# Design review: an antibody Fv against bacterial PC4

The target was a bacterial transcriptional coactivator p15 (PC4), possibly a single domain of it. Its site was a largely acidic surface of strands and loops.

Target sequence: MTDIKRNDTEIVRVSKREYKGHEFIDLRIYYQDDEGDYKPTKKGITINPKLVDELIDALKKEKDSAPEKE

Starting Fv: VH: QVQLVQSGAEVKKPGASVKVSCKASGYTFTKYFIHWVRQAPGQGLEWMGRILTRNGETKYAPRLQDRVTMTRDTSTSTVYMELSSLRSEDTAVYYCARPEKNSPRYWGQGTTVTVSS VL: DVVMTQSPLSLPVTLGQPASISCKSSQSLFSGDIKNRLNWFQQRPGQSPRRLIYWASKRDSGVPDRFSGSGSGTDFTLKISRVEAEDVGVYYCMQNLNLPFTFGQGTRLEIK

In silico complex, binder last:
Amino acid sequence: MTDIKRNDTEIVRVSKREYKGHEFIDLRIYYQDDEGDYKPTKKGITINPKLVDELIDALKKEKDSAPEKE
Amino acid sequence: QVQLVQSGAEVKKPGASVKVSCKASGYTFTKYFIHWVRQAPGQGLEWMGRILTRNGETKYAPRLQDRVTMTRDTSTSTVYMELSSLRSEDTAVYYCARPEKNSPRYWGQGTTVTVSS
Amino acid sequence: DVVMTQSPLSLPVTLGQPASISCKSSQSLFSGDIKNRLNWFQQRPGQSPRRLIYWASKRDSGVPDRFSGSGSGTDFTLKISRVEAEDVGVYYCMQNLNLPFTFGQGTRLEIK
């Protein structure tokens, strides 16, 4: 489980989880509550572990690319 | 009902230290940060820092981090803010506050600290 | 530090008329949980600050519904639909996305 700082009050948590016998990787924004604990938000994705290498490659490609036009 | 009661007014000379207390009641003390905010006469509000009461972890405003210390005593449900090496510009009303939704919600009555030669 | 800029700094208002206060932040306050980390406080003469609004638009309990907050990202507004005598005081916006938390300079509301 790895936490990446998003800002002073939020993190992105990367964790391996299981639901009903199926493993998945969760990338999710957590916010710090009044108790100082990080709680999950609705903003996140789950990815099949077999797709993680493809996600890593996509992230490396986009790291230095020019932004997409909206 | 949430209540924060602060210690009384203080008069200090430059170079001294001041320690302001904030006694909390009406809620579970160890379940919330306590924030400190100050207000110089005729001026706006300045966030000084916060302390997590369950374990004593602190975050201070960078402008003050060399001079401010926040502590707590869980047995008395009390938070302390100490400001050292006082200057005339530290003359202010000092507030403690308990957050809700990560923002100061319940405020103490304020403690006037006057720094004069 | 996130800079919070209020306008106007002085706001004379006739009783019963609307009032509007602007707050602009130097960076977006839109969080990952899609809440704007923007708060409004009222400080009546001689009193401690009182929170009115959190998450840009949510009123705290006990705050009259004539107070409303709006805006997103960097531009926020506090409105009072009909100013009453008890509304005299200084109003502050504050961001709570990044440390240190920072306040606007304040807007002094007074009855003319």

All structures and binding changes were computed, and none was checked by measurement. Numbering is sequential along each chain and follows no antibody scheme.

Initially, the heavy chain covered target Gln32 to Asp37, while the light chain met target Asn7 to Glu10 and Thr41. Each mutant was built on and compared with the reference, the best design up to that point.

## Heavy p.Arg50Thr; light p.Ile34Glu

With heavy p.Arg50Thr and light p.Ile34Glu, predicted affinity held steady. Heavy Thr50 in CDR-H2 lost arginine's hydrogen bond to target Gln32, while light Glu34 in CDR-L1 formed a salt bridge with target Lys43, which isoleucine had only grazed. Loss and gain may have cancelled, and the start remained the reference.

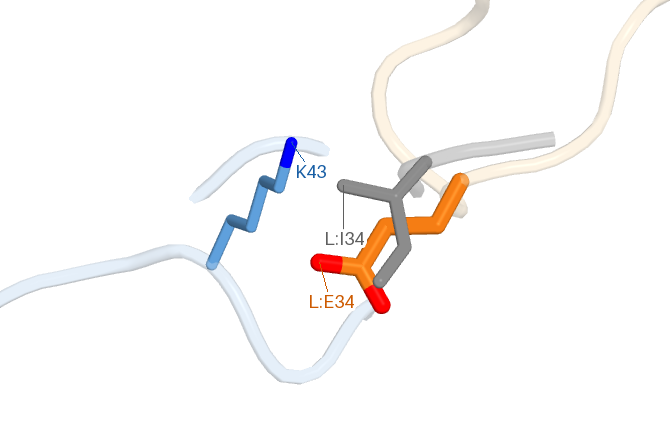
Light p.Ile34Glu is shown with the old side chain gray, the new one orange and target Lys43 blue. In every panel, a dashed line is a polar contact in that particular model; a bond that most other predictions lack is treated as absent in the text.

## Light p.Gly32Asp, p.Asp33Tyr, p.Leu99Phe

The mutant carrying light p.Gly32Asp, p.Asp33Tyr and p.Leu99Phe was predicted to match the reference. Light Asp32 traded glycine's backbone hydrogen bond to target Glu10 for a salt bridge with target Arg6. Light Tyr33 removed a negative charge near that glutamate and rested against target Tyr31, while light Phe99 preserved leucine's contacts with target Asp8. None was kept.

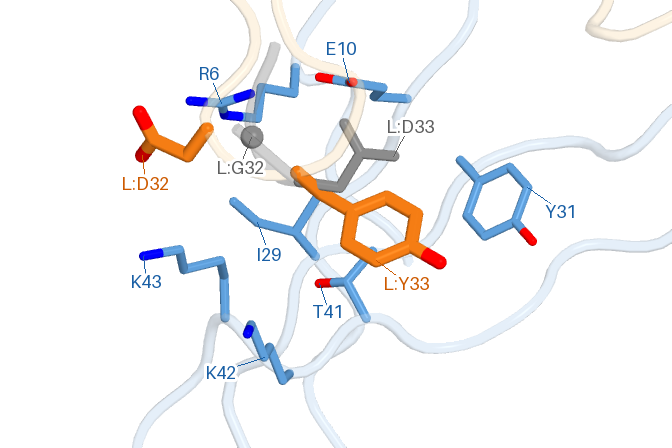
Light p.Gly32Asp and p.Asp33Tyr appear with target Arg6, Glu10, Tyr31 and Lys43.

## Heavy p.Asn102Leu; light p.Ser31Trp, p.Gly32Tyr, p.Leu97Lys

Heavy p.Asn102Leu with light p.Ser31Trp, p.Gly32Tyr and p.Leu97Lys seemed favorable to predicted binding. In CDR-H3, heavy Leu102 exchanged a hydrogen bond to the target Gln32 backbone for packing against target Tyr31. Light Tyr32 lay against target Thr41 and Lys43 instead of bonding to Glu10. Light Trp31 made only glancing contact, and light Lys97 lost leucine's hold on target Asn7 and Thr9. Added nonpolar contact may have outweighed the losses, and this mutant became the reference.

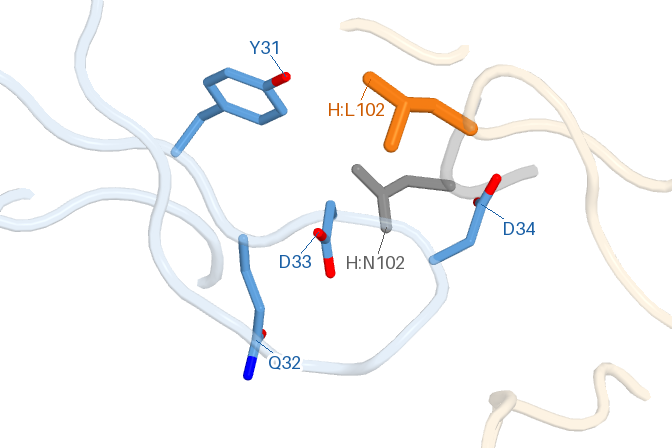
Heavy p.Asn102Leu appears with target Tyr31 through Asp34.

## Heavy p.Glu100Asp; light p.Ile34Asp

After heavy p.Glu100Asp and light p.Ile34Asp, the modeled interface was plausibly more stable. The contacts did not explain why: heavy Asp100 put a like charge near target Asp34, which glutamate had only brushed, and light position 34 had no persistent partner before or after. Both mutations were carried forward.

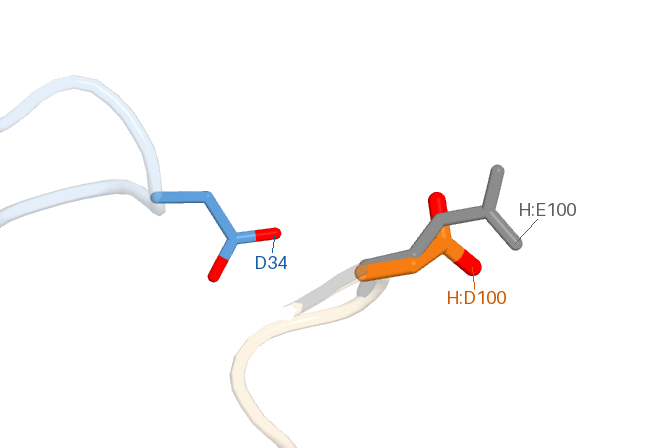
Heavy p.Glu100Asp appears with target Asp34.

## Heavy p.Arg54Lys, p.Pro99Asn; light p.Trp31Ser, p.Tyr32Phe

Modeled together, heavy p.Arg54Lys and p.Pro99Asn with light p.Trp31Ser and p.Tyr32Phe appeared to impair binding severely. Heavy Lys54 kept arginine's contacts, light Ser31 stayed peripheral, and light Phe32 shifted toward target Arg6 and Ile29. Heavy Asn99 replaced proline's packing against target Asp34 with a hydrogen bond, while heavy Phe33 lost its backbone bond to that residue. Proline's rigidity may have supported this arrangement. The reference stood.

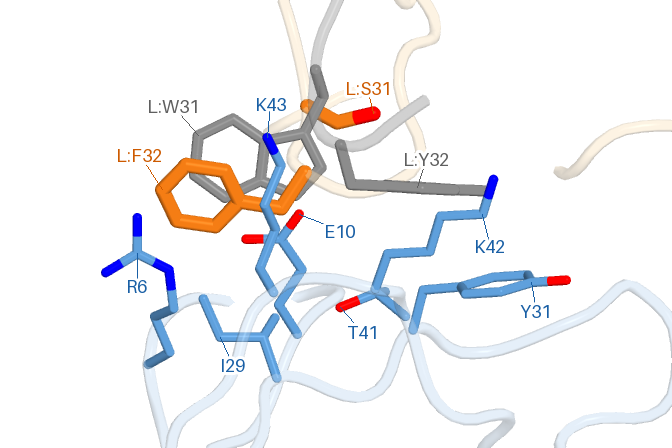
Light p.Tyr32Phe and p.Trp31Ser appear with target Arg6, Glu10, Ile29 and Lys43.

## Heavy p.Asp100Glu; light p.Trp31Ala, p.Lys97Leu

With heavy p.Asp100Glu and light p.Trp31Ala and p.Lys97Leu, predicted affinity fell sharply. Light Leu97 regained target Asn7, while heavy Glu100 and light Ala31 made only marginal contact. Heavy Phe33, although unchanged, lost its packing and backbone bond with target Asp34, suggesting a disturbed overall fit. The mutant was dropped.

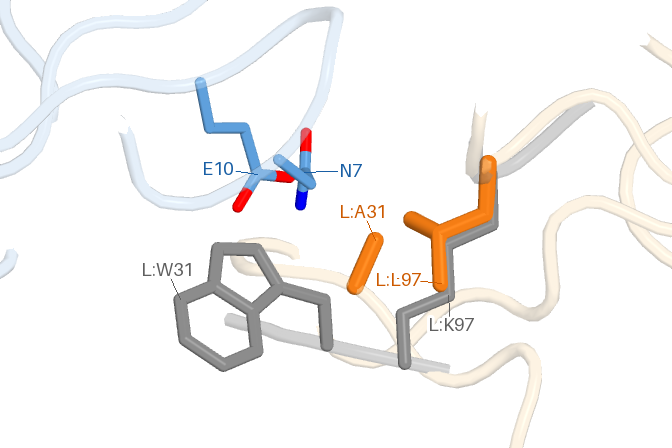
Light p.Trp31Ala and p.Lys97Leu appear with target Asn7 and Glu10, the old binder overlaid on the new pose.

## Heavy p.Lys31Asn, p.Leu102Phe; light p.Tyr32Val, p.Leu99Gln

The mutant combining heavy p.Lys31Asn and p.Leu102Phe with light p.Tyr32Val and p.Leu99Gln was predicted to be a badly compromised binder. In the reference, heavy Lys31 formed a salt bridge with target Glu35, and the other mutated positions supplied packing. The mutant could not be placed reliably, so its contacts and the cause remained unknown. It was set aside.

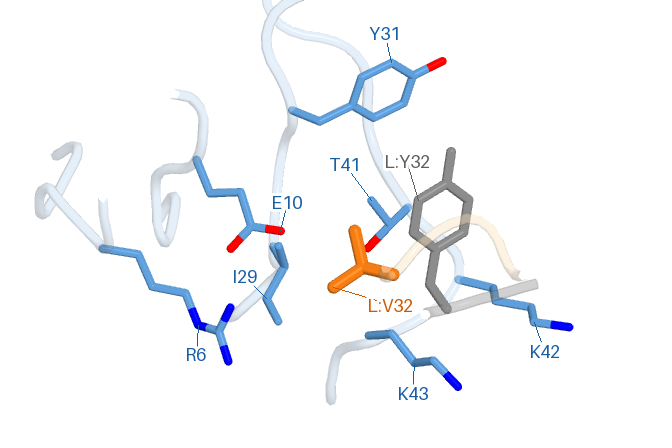
Light p.Tyr32Val appears with target Glu10, Thr41 and Lys43.

## Light p.Trp31Ala, p.Tyr32Gly

Light p.Trp31Ala and p.Tyr32Gly together seemed inconsequential for predicted binding. Tyrosine's packing disappeared, but light Gly32 recovered the backbone bond to target Glu10, and light Asp34 formed a salt bridge with target Lys43. Polar contacts apparently compensated for the missing rings. The reference was unchanged.

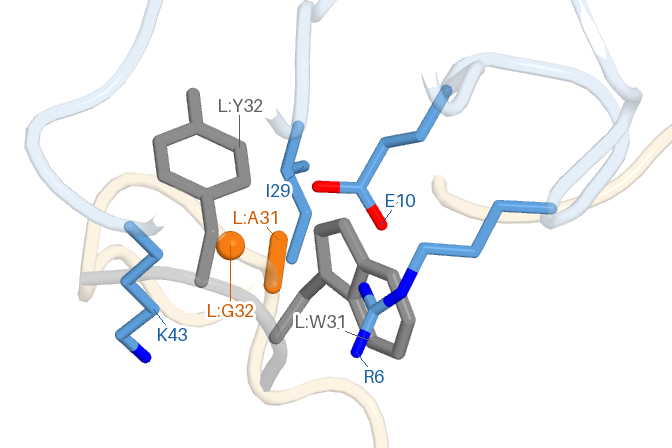
Light p.Tyr32Gly and p.Trp31Ala appear with target Glu10 and Lys43, the old binder overlaid on the new pose.

## Heavy p.Phe33His; light p.Trp31Asn, p.Tyr32Thr

After heavy p.Phe33His with light p.Trp31Asn and p.Tyr32Thr, the modeled interface was plausibly far less stable. In CDR-H1, heavy His33 kept the backbone bond but lost phenylalanine's packing across target Gln32, Asp34 and Gly36, perhaps because its ring is smaller and more polar. Light Thr32 also left target Thr41 and Lys43 for Glu10 and Ile29, so the cause was not isolated. Nothing was retained.

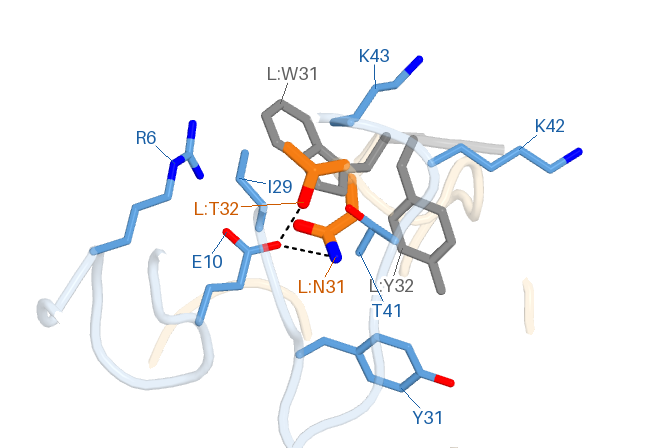
Light p.Tyr32Thr and p.Trp31Asn appear with target Glu10, Ile29, Thr41 and Lys43.

## Light p.Trp31Ala, p.Lys97Leu

Modeled as a pair, light p.Trp31Ala and p.Lys97Leu appeared to impair binding greatly. Light Ala31 lost tryptophan's faint contact with target Glu10, light Leu97 only skimmed the target, and heavy Leu102 left target Tyr31. The earlier drop with this pair therefore did not require heavy p.Asp100Glu. The reference stood.

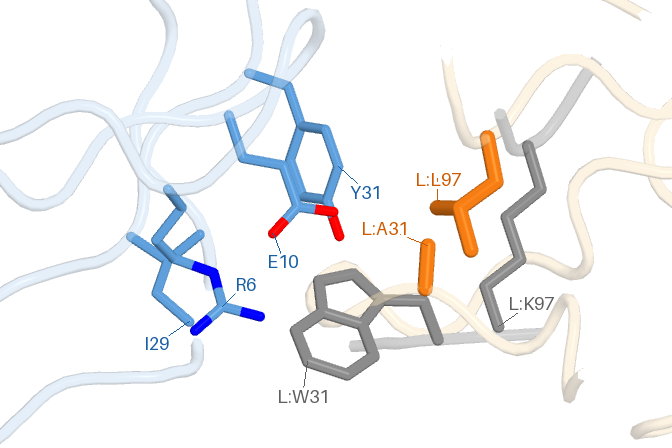
Light p.Trp31Ala and p.Lys97Leu appear with target Arg6, Glu10, Ile29 and Tyr31.

## Heavy p.Leu52Asn, p.Asp100Asn; light p.Tyr32His

With heavy p.Leu52Asn and p.Asp100Asn plus light p.Tyr32His, predicted affinity fell. Light His32 packed as tyrosine had, and heavy Asn100 removed the like charge near target Asp34. Heavy Asn52, however, lost leucine's close fit against target Gly36, whose exposed backbone may suit a nonpolar neighbor. The mutant was dropped.

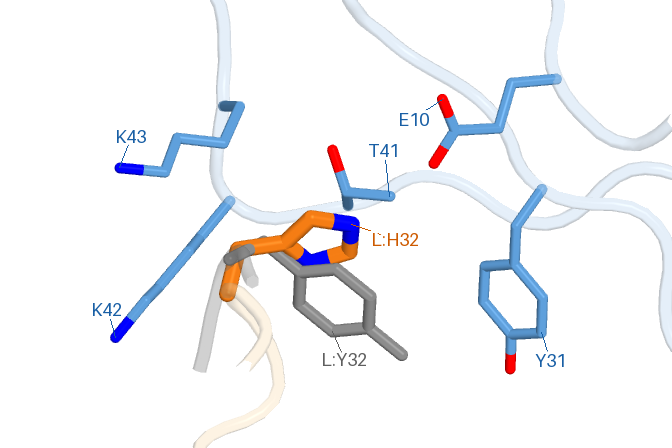
Light p.Tyr32His appears with target Thr41 and Lys43.

## Heavy p.Pro99Asn; light p.Trp31Asn

The mutant with heavy p.Pro99Asn and light p.Trp31Asn was predicted to be a much poorer binder. Heavy Asn99 again hydrogen-bonded to target Asp34 while heavy Phe33 lost its backbone bond, consistent with a structural role for proline. Light Asn31 grazed target Glu10 as tryptophan had, but both heavy Asn99 mutants lacked light Trp31, leaving the blame uncertain. Neither mutation was kept.

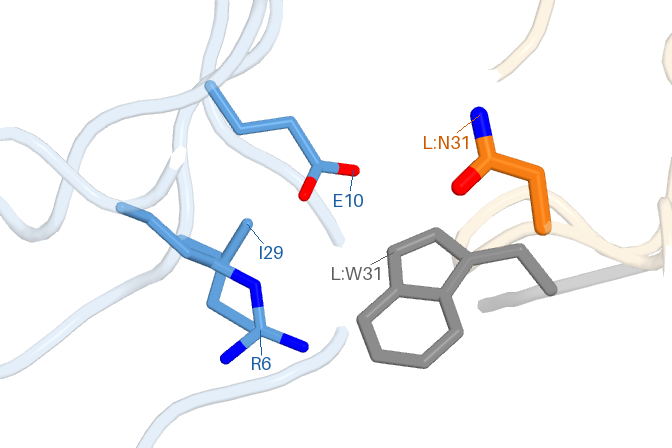
Light p.Trp31Asn appears with target Arg6, Glu10 and Ile29.

## Light p.Trp31Ala, p.Tyr32Gly, p.Lys97Leu

Light p.Trp31Ala, p.Tyr32Gly and p.Lys97Leu together seemed favorable to predicted binding, and this mutant became the reference. Light Gly32 bonded through its backbone to target Glu10, and light Asp34 paired with target Lys43. Where lysine had been disengaged, light Leu97 lay against target Asn7 and made a backbone bond to Thr9.

Without light Leu97, this combination had been neutral, and without light Gly32 it had been strongly unfavorable. Beside light Ala31, glycine plausibly let the chain settle where leucine could engage.

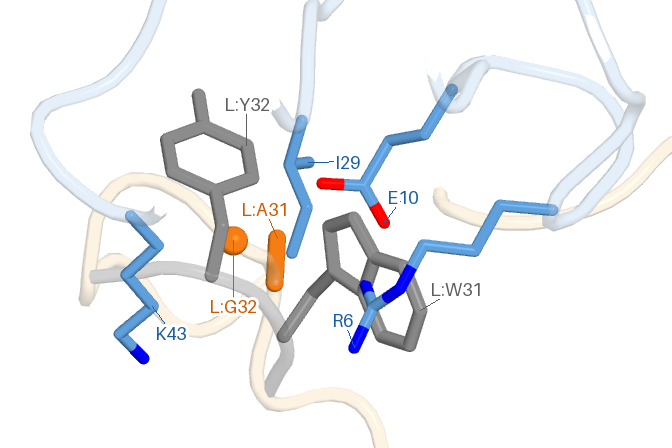
Light p.Tyr32Gly and p.Trp31Ala appear with target Glu10 and Lys43, the old binder overlaid on the new pose.

## Heavy p.Pro99Glu, p.Ser103Ile; light p.Leu97Val

After heavy p.Pro99Glu and p.Ser103Ile with light p.Leu97Val, the modeled interface was plausibly much less stable. Heavy Pro99 had rested against target Asp34, heavy Ser103 had brushed it, and light Leu97 had met target Asn7. Glutamate might be repelled by the acidic loop, but no dependable structure emerged to show this. The reference stood.

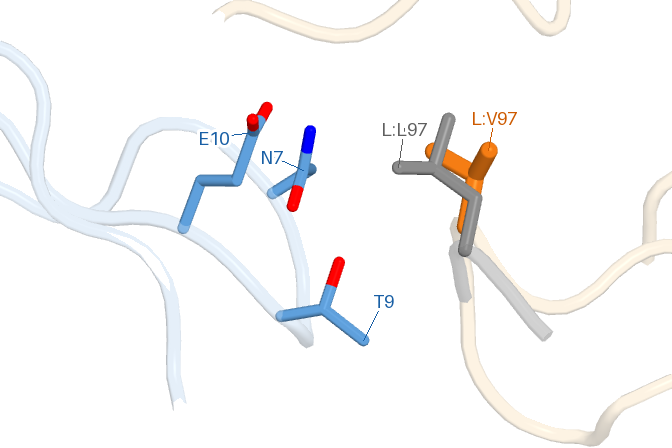
Light p.Leu97Val appears with target Asn7, Thr9 and Glu10.

## Heavy p.Arg50Lys; light p.Leu99Arg

Modeled together, heavy p.Arg50Lys and light p.Leu99Arg appeared to impair binding. Heavy Lys50 lost the hydrogen bond to target Gln32, while light Arg99 repeated leucine's contacts with target Asp8 without adding a salt bridge. Unlike in the heavy Thr50 mutant, the lost bond may have gone uncompensated. Neither was kept.

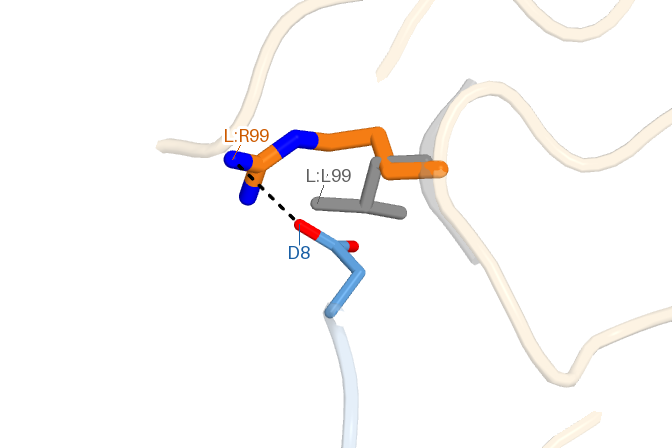
Light p.Leu99Arg appears with target Asp8.

## Light p.Gly32Asp, p.Asp34Gly, p.Asn36His

With light p.Gly32Asp, p.Asp34Gly and p.Asn36His, predicted affinity fell steeply. Light Asp32 took over the salt bridge to target Lys43 from light position 34, but replaced the backbone bond to target Glu10 with a nearby like charge. Light His36 found no partner, and light Leu97 left target Asn7. Light Asp32 had been tolerated earlier alongside light Tyr33, so any penalty from it probably depended on its neighbors. The mutant was dropped.

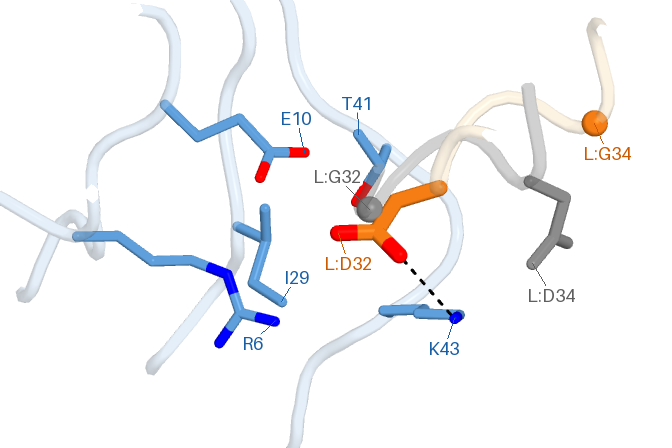
Light p.Gly32Asp and p.Asp34Gly appear with target Glu10, Ile29 and Lys43.

## Heavy p.Asp100Lys; light p.Asp34Asn

The mutant with heavy p.Asp100Lys and light p.Asp34Asn was predicted to bind about as well as the reference. Heavy Lys100 removed the like charge but scarcely reached target Asp34, and light Asn34 held target Lys43 by a hydrogen bond instead of a salt bridge. The effects were perhaps small or offsetting, and the reference was unchanged.

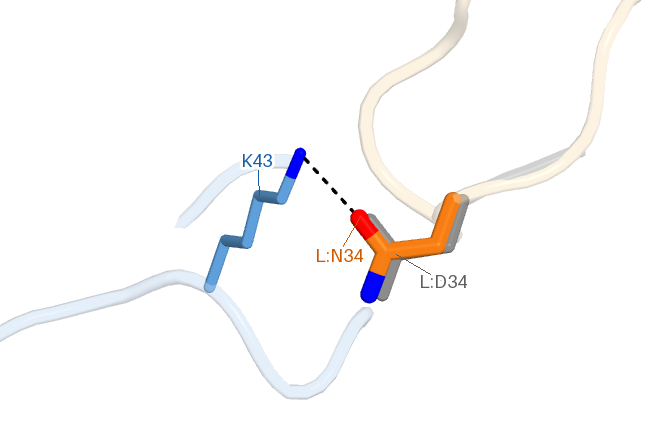
Light p.Asp34Asn appears with target Lys43.

## The resulting Fv

The best design came from the light p.Trp31Ala, p.Tyr32Gly and p.Lys97Leu mutant. Relative to the start, it carried heavy p.Glu100Asp and p.Asn102Leu with light p.Ser31Ala and p.Ile34Asp. Its predicted binding was far better than the start's, with moderate confidence in the modeled interface.

Final Fv: VH: QVQLVQSGAEVKKPGASVKVSCKASGYTFTKYFIHWVRQAPGQGLEWMGRILTRNGETKYAPRLQDRVTMTRDTSTSTVYMELSSLRSEDTAVYYCARPDKLSPRYWGQGTTVTVSS VL: DVVMTQSPLSLPVTLGQPASISCKSSQSLFAGDDKNRLNWFQQRPGQSPRRLIYWASKRDSGVPDRFSGSGSGTDFTLKISRVEAEDVGVYYCMQNLNLPFTFGQGTRLEIK

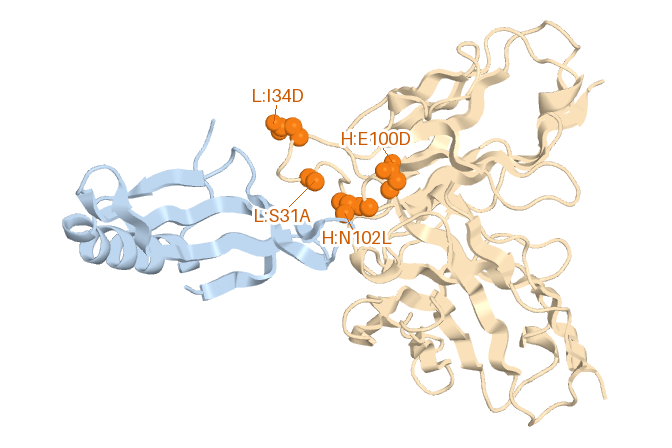
The whole complex is shown with the target pale blue, the Fv pale orange and side chains differing from the start as orange spheres.

## What this target wants from a binder

Around the target Asp34 loop, the predictions favored nonpolar packing from heavy Phe33, Leu52, Pro99 and Leu102, supported by backbone hydrogen bonds. Basic residues bordered this patch, with heavy Lys31, Arg50 and Arg54 meeting target Glu35, Gln32 and Asp37, respectively. Mutants with polar replacements at heavy 33, 52 or 99 all fared worse, although each carried other mutations. Heavy 100 showed no clear charge preference.

On the light chain, the predictions favored small Ala31 and Gly32 together with hydrophobic Leu97, backbone contacts with target Asp8 through Glu10, and a polar partner for target Lys43 at light 34, either Asp or Asn. They argued against changing these loops piecemeal: every mutant that removed light Trp31 without also placing glycine at light 32 was predicted to bind far worse.